Scientist: The target is a Fido domain-containing protein from Bacillota, possibly just one domain of it, and the binder is a 63-residue minibinder.

Target sequence: MIYPSLEQIISDQAMIVQYTGGSPGIKDQKLLESAYYNPLQTFEGEELYPAIEEKFAVLCYGLGQNHSFQDGNKRIAVHTLTVGLEVNGIEITYTQQELIGLGLAIAQSQCSKDCILKWIEEHKKSI

Starting binder sequence: SREDIYNLAKEAFRLAVENKGTPEGRKYGRDAVRYLMIAQFFFESPLTPEEEALMQKVREFLR

Predicted starting complex, target first:
């Protein structure tokens, strides 16, 4: 499994806001680290989120909800989700509108981890 | 600009090919994906034919 570095996520946030508007930078380091490490947690020696899709859904939710960055929390959340799936060979198809809608729903507390997982499954390419 | 993002993706892929067969080369390939996906979804238009061709090459490289 390919998991992004924290440095990669921070760099991508800065680039996204550079080209789309907003301020780069971390608003709350502890909240960012919480969102980053939560998908990798274990309980009694077992991963809480063993599937790749689950890990990236939890990461996406944390990035979108925790307000860890000054700006672009929705954008970095859905960007990190789609890159993570792509580099792990999980092909999904979606429009820009669908991705923006997901980011908005996460930010408005209308889409949690299970909702994001459902969104991923609904957008998987037919094999 | 969008051209700037595309140039970053091209440079990342050039470095990936130069380092083929190494962890560094695979990292550069993933960097190219990240840049192209920023271009695709944050500049309000689909990938150009040129950008799409590059994405195809990067996907084959990472396979």
């Amino acid at each position: 499994m390919i998991y992004p570095s924290l440095e990669q996520i921070i760099s991508d946030q800065a680039m996204i806001v550079q080209y789309t508007g907003g301020s780069p930078g971390i608003k709350d380091q502890k909240l960012l680290e919480s969102a980053y490490y939560n998908p990798l947690q274990t309980f009694e020696g077992e991963e809480l989120y063993p599937a790749i899709e689950e890990k990236f859904a939890v990461l996406c939710y944390g990035l979108g909800q925790n307000h860890s960055f000054q700006d672009g929390n929705k954008r970095i959340a859905v960007h990190t989700l789609t890159v993570g799936l792509e580099v792990n060979g999980i092909e999904i198809t979606y429009t820009q509108q669908e991705l923006i809608g997901l980011g908005l729903a996460i930010a408005q507390s209308q889409c949690s981890k299970d909702c994001i997982l459902k969104w991923i499954e609904e957008h998987k390419k037919s094999i | 600009s969008r051209e700037d993002i595309y140039n970053l993706a091209k440079e990342a892929f050039r470095l990936a090919v130069e380092n083929k067969g190494t962890p560094e080369g695979r990292k550069y390939g993933r960097d190219a994906v990240r840049y192209l996906m920023i271009a695709q979804f944050f500049f309000e238009s689909p990938l150009t034919p040129e950008e799409e061709a590059l994405m195809q090459k990067v996907r084959e490289f990472l396979r």

Where do they meet?

Colleague: At a mostly helical site, where the target's M15, I16, Y19 and V83 offer nonpolar surface alongside charged D12, R75 and E86. The binder faces it mainly with helix 2. Everything said here about structure and binding is computed, not measured.

Scientist: Take the start as the parent, the best design so far. If a candidate with Y to W at position 35 and F to L at position 42, both in helix 2, were built, would it bind better?

Colleague: Probably not; they're predicted to be even. Either ring at 35 rests on the target's M15. L42 keeps target I16 and exchanges T20 and R75 for Y19, apparently an even trade.

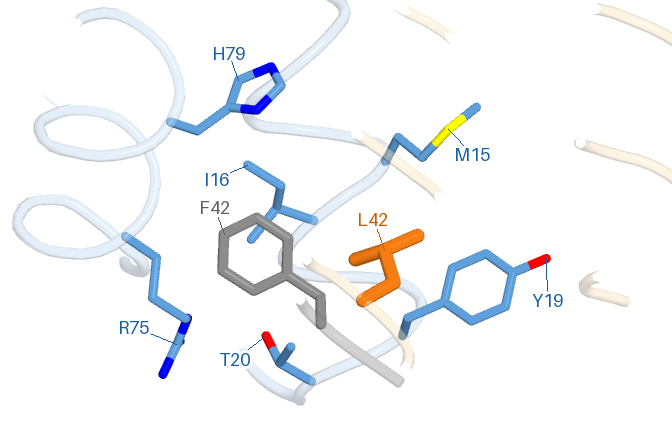
F to L at position 42 near target I16, Y19, T20 and R75, with the old side chain gray, the new one orange and target residues blue. Throughout, dashed lines are the polar contacts of just the one model drawn; some don't hold up in repeat predictions, and the text doesn't count them.

Scientist: Does R to E at position 34 in helix 2, with E to H at position 44 in the following loop, affect binding at all?

Colleague: Yes, predicted binding weakens greatly. The parent's R34 forms a salt bridge with target D12, whereas E44 only grazes target Q96. An acid facing D12 plausibly repels it, but this candidate has no reliable placement to inspect.

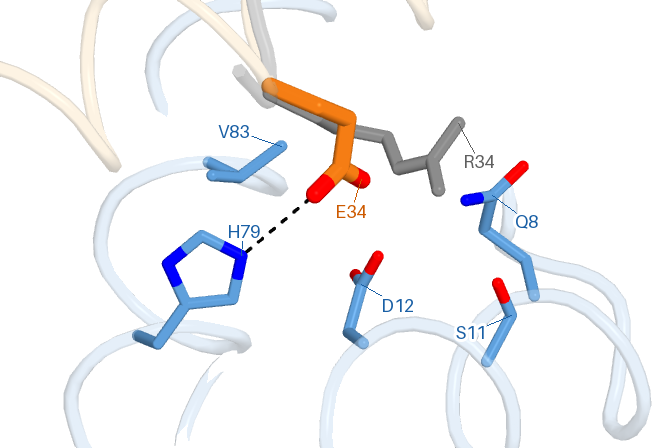
R to E at position 34, with target Q8, D12 and V83.

Scientist: What do I to Y at position 38 and F to I at position 42, both in helix 2, do to the complex's strength?

Colleague: They weaken it in the prediction. Y38 hydrogen-bonds to target D12 but gives up target I16, and I42 lies against target Y19 alone. Tyrosine may be too bulky here, though neither mutation is isolated.

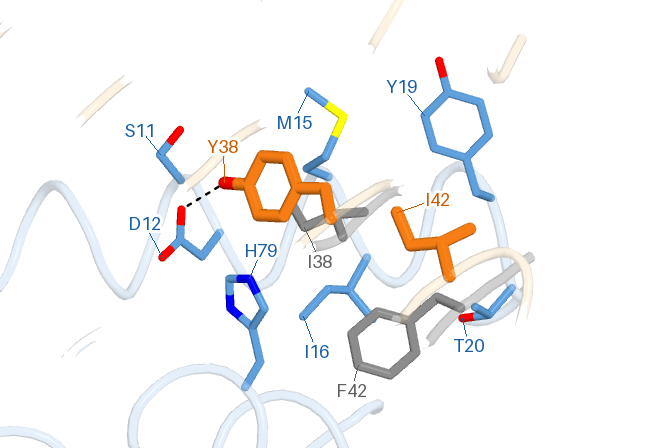
I to Y at position 38 and F to I at position 42, with target D12, I16 and Y19.

Scientist: Tighter or looser after F to L at position 43 in helix 2 and R to T at position 59 in helix 3?

Colleague: Neither, really, as modelled. Threonine loses arginine's salt bridge to target E86. Position 43, which only brushes target Y19 in the parent, gains a backbone hydrogen bond to target Q96, perhaps compensating.

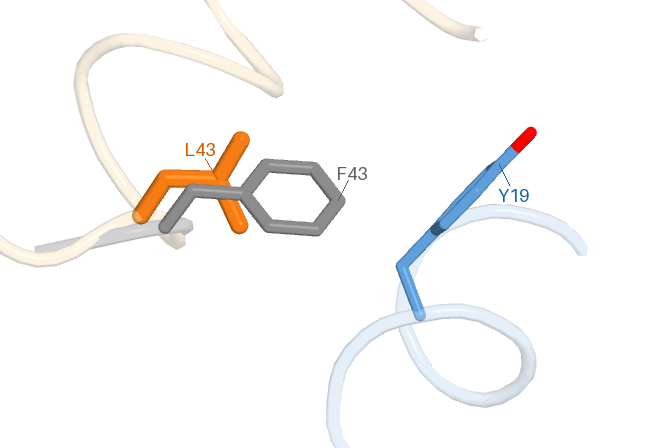
F to L at position 43, with target Y19.

Scientist: Would you expect I to M at position 5, in helix 1, to destabilise the complex?

Colleague: No, its predicted stability stays about the same. Both nonpolar side chains cover the target's M15 and Y19.

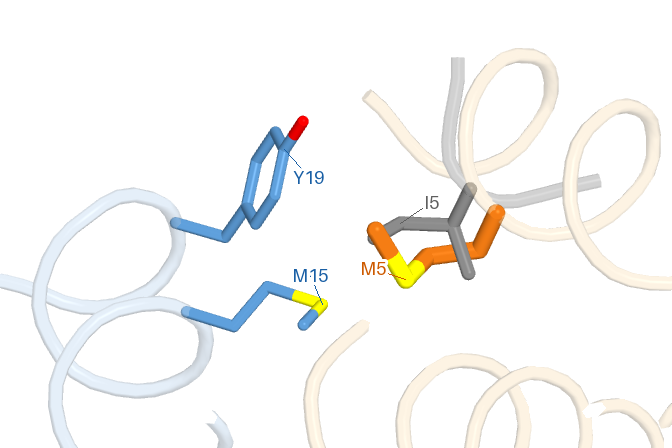
I to M at position 5, with target M15 and Y19.

Scientist: Would a candidate with E to H at position 44 and R to N at position 59 outbind the parent?

Colleague: Probably not; it's predicted to fall short. Position 44 still hardly reaches target Q96, while N59 replaces the salt bridge to target E86 with a hydrogen bond. The binder's F42 also loses target I16 and T20. Since the T59 candidate tolerates losing that bridge, the lost packing may matter more.

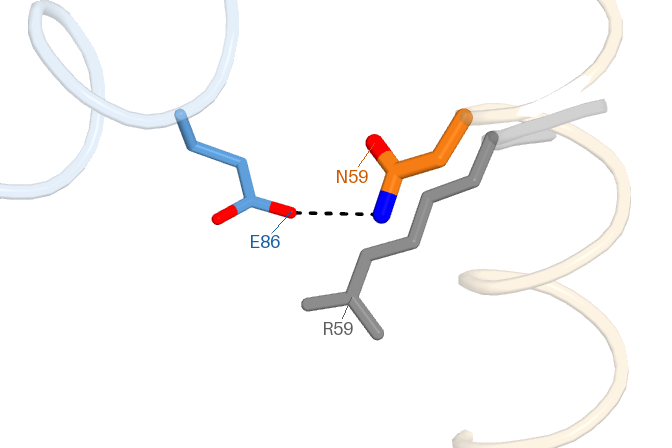
R to N at position 59, with target E86.

Scientist: Do R to Q at position 34 and I to F at position 38 change binding?

Colleague: Yes, they're predicted to weaken it sharply. No trustworthy binding arrangement emerges. Glutamine lacks the charge to pair with target D12, and phenylalanine may crowd the space by target M15, I16 and H79. Either could be responsible.

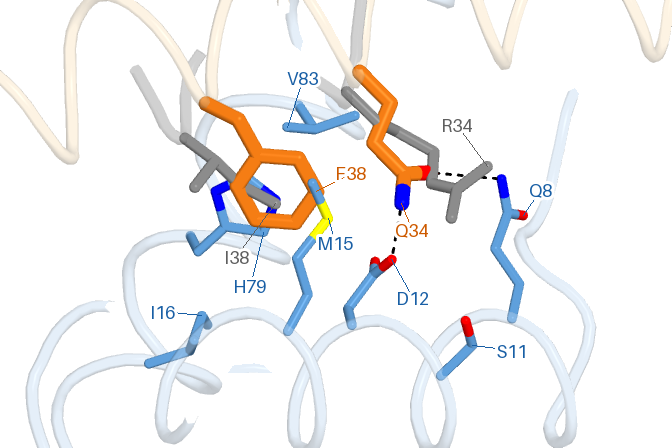
R to Q at position 34 and I to F at position 38, with target D12, M15, I16 and H79.

Scientist: What does M to Y at position 37, in helix 2, do to the strength of the complex?

Colleague: It's predicted to strengthen it, so this candidate becomes the parent. Tyrosine keeps methionine's packing against target T82, V83 and E86 and adds a hydrogen bond to E86. A ring with a polar tip seems to suit this mixed surface, even though binder F41 loses its backbone bond to target Q96 and binder F42 loses target I16.

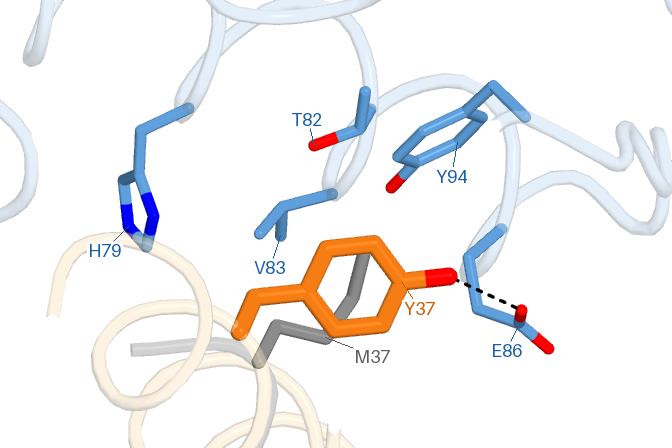
M to Y at position 37, with target T82, V83 and E86.

Scientist: Tighter or looser after I to L at position 38 and F to I at position 42?

Colleague: Tighter, by prediction, and both carry forward. L38 keeps target I16 and H79 and trades M15 for D12. Position 42 gives up a backbone bond to target Q96 but extends its packing from target Y19 to M15 and I16 as well. I42 also appears in the poorer Y38 candidate, which suggests leucine fits better than tyrosine, although the parents differ.

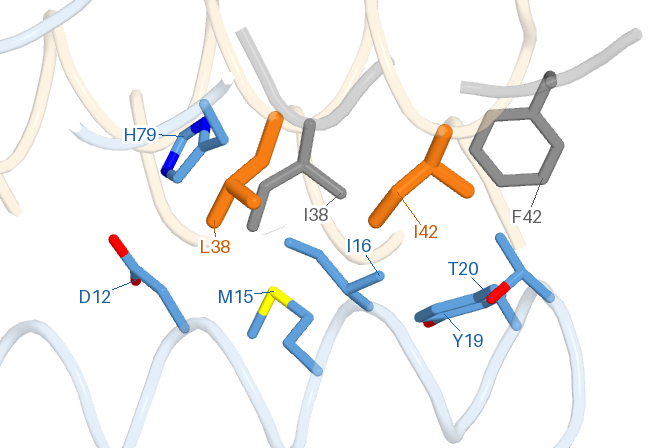
I to L at position 38 and F to I at position 42, with target D12, M15, I16, Y19 and H79.

Scientist: Would you expect Y to W at position 35, on its own, to destabilise this complex?

Colleague: Yes, severely, according to the prediction. Tryptophan still meets target M15, while binder I5 loses it, which hardly explains so large a drop. The same mutation is tolerated alongside L42 in the starting design, so its surroundings seem to matter.

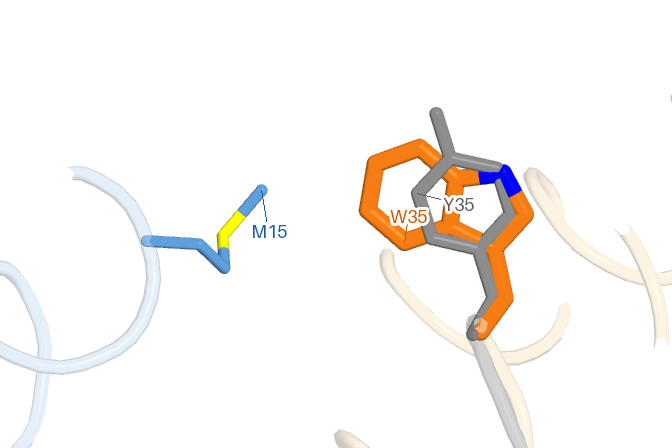
Y to W at position 35, with target M15.

Scientist: Suppose F to V at position 41 and F to Y at position 43, late in helix 2, were built in. Would that beat the parent?

Colleague: Most likely; predicted binding improves, making this the parent. V41 keeps target I16 and H79, sheds V78 and L99, and meets R75 through a backbone hydrogen bond. Position 43 eases away from target Y19, and binder Q40 gains a hydrogen bond to target Y94. A smaller residue at 41 may let the helix settle better, but the credit belongs to the pair.

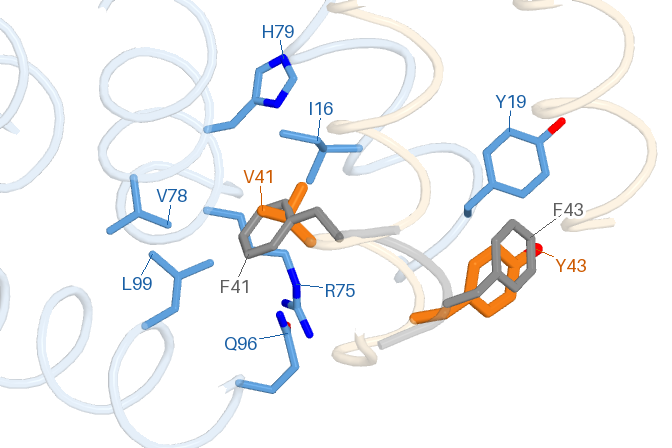
F to V at position 41 and F to Y at position 43, with target I16, Y19, R75 and H79.

Scientist: Does R to F at position 34 do anything to binding?

Colleague: Yes, computed binding becomes far weaker. The salt bridge to target D12 disappears, the ring lies against target D12, M15, I16 and H79, and the binder shifts. Nonpolar packing apparently cannot replace the arginine.

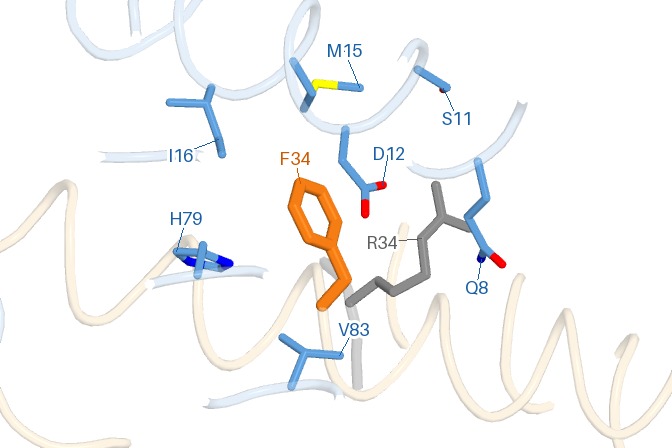
R to F at position 34, with target D12, M15, I16 and H79.

Scientist: What do the loop mutations E to V at position 44 and P to S at position 46 do to the complex's strength?

Colleague: Nothing notable is predicted. V44 keeps target I100 but loses the salt bridge that E44 now makes with target R75, and S46 largely lets go of target Q96. Those lost contacts seem dispensable.

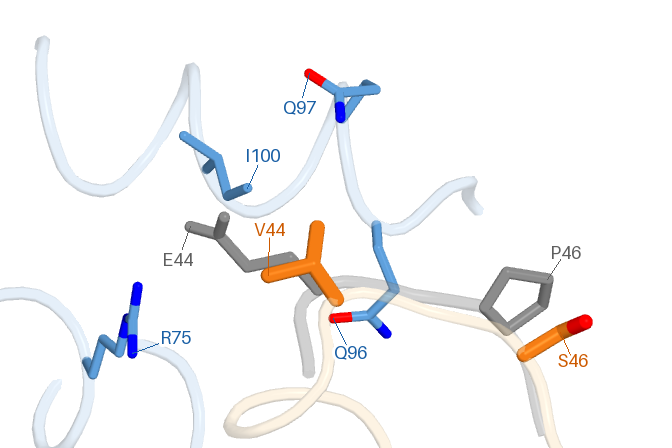
E to V at position 44 and P to S at position 46, with target R75, Q96 and I100.

Scientist: Tighter or looser after L to K at position 38 and Q to V at position 40, in helix 2?

Colleague: Neither, as computed. Lysine's long chain preserves leucine's packing and adds a salt bridge to target D12. Valine forfeits glutamine's hydrogen bonds to target Y94 and Q96. The effects may cancel, or both may be small.

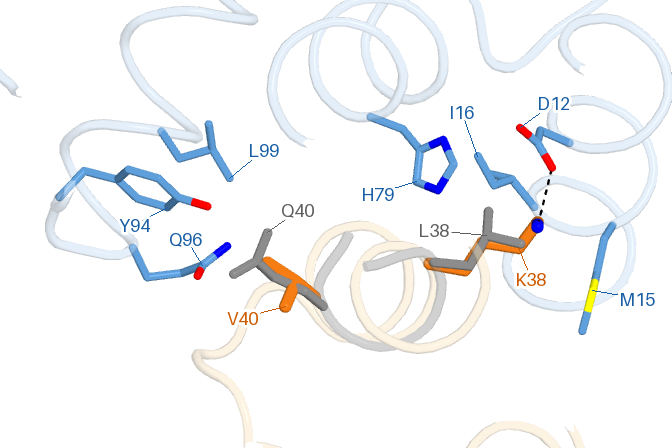
L to K at position 38 and Q to V at position 40, with target D12, Y94 and Q96.

Scientist: Would you expect V to W at position 33 and Q to R at position 40, in the same helix, to destabilise the complex?

Colleague: Yes, the predicted loss is large. Yet W33 touches target E86 and V87 as valine does. R40 still bonds to target Q96, though no longer to Y94, and binder R59 loses its packing against target E86. Bulk may be the trouble, but these contacts don't settle it.

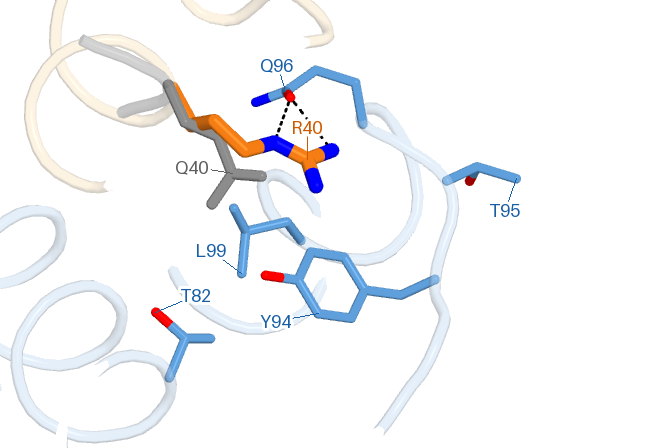
Q to R at position 40, with target Y94 and Q96.

Scientist: Would a candidate with I to A at position 42 in helix 2 and E to N at position 44 in the loop bind better than the parent?

Colleague: Probably not; they're predicted to be even. Alanine loses most of isoleucine's contact with target I16, Y19 and T20, and N44 keeps target I100 without the salt bridge to R75. The contacts don't explain why this costs so little.

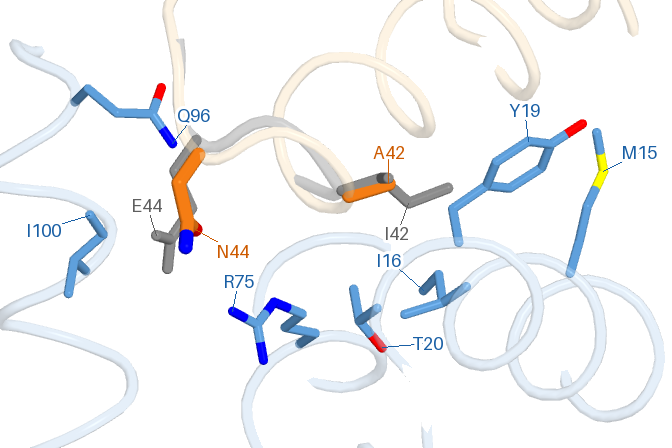
I to A at position 42 and E to N at position 44, with target I16, Y19, R75 and I100.

Scientist: Do R to K at position 34 and Y to G at position 35 affect binding at all?

Colleague: Yes, they're expected to weaken it. Lysine retains the salt bridge to target D12 but loses target Q8 and V83. Glycine gives up target M15 and tends to loosen helices, so either mutation could contribute. The drop is smaller than in the candidates that remove the positive charge at 34, which suggests that charge matters.

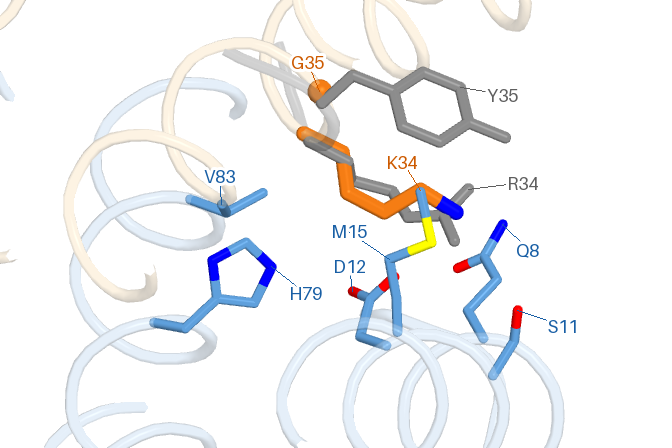
R to K at position 34 and Y to G at position 35, with target Q8, D12, M15 and V83.

Scientist: What do L to K at position 38 and, in the loop, S to D at position 45 do to the complex's strength?

Colleague: Nothing notable in the prediction. K38 again keeps the packing and pairs with target D12, while D45 loses serine's backbone bond to target Q96.

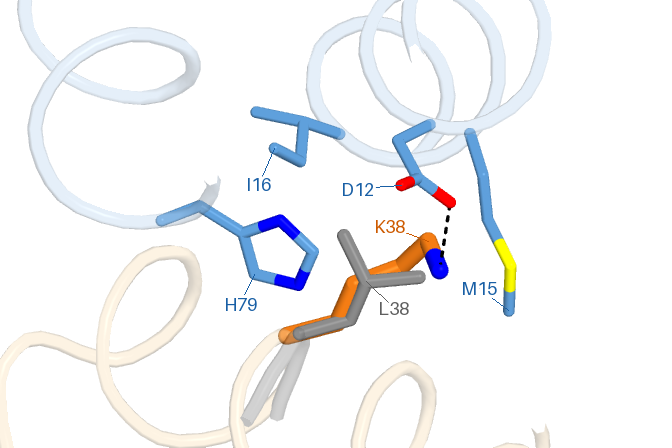
L to K at position 38, with target D12, M15, I16 and H79.

Scientist: Which design comes out best?

Colleague: The current parent, with Y37, L38, V41, I42 and Y43. It is predicted to bind far better than the start, with a confidently modelled interface.

Its sequence: SREDIYNLAKEAFRLAVENKGTPEGRKYGRDAVRYLYLAQVIYESPLTPEEEALMQKVREFLR

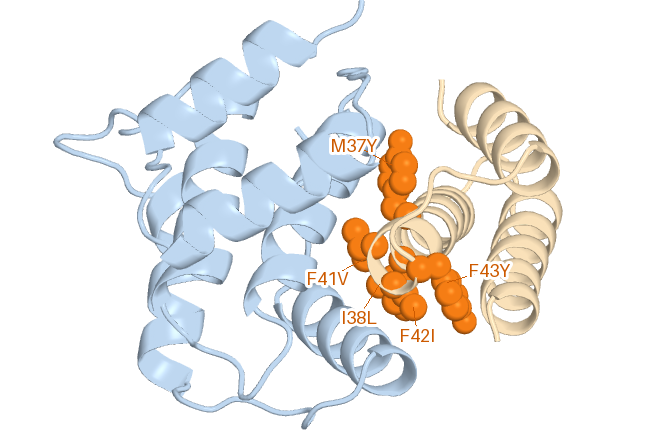
The final complex, with the target pale blue, the binder pale orange and side chains that differ from the start as orange spheres.

Scientist: So what does this target want from a binder?

Colleague: The predictions favor an interface carried by helix 2: arginine at 34 against target D12, tyrosine at 35 on target M15, and tyrosine at 37 packing by target V83 while bonding to E86. They favor nonaromatic side chains at 38, 41 and 42 around target I16, with lysine tolerated at 38 and alanine at 42. The following loop is fairly forgiving. The predictions disfavor losing the positive charge at 34 and, in the improved binder, tryptophan at 35. Aromatics at 38, and W33 with R40, also look best avoided, though that evidence comes only from paired mutations.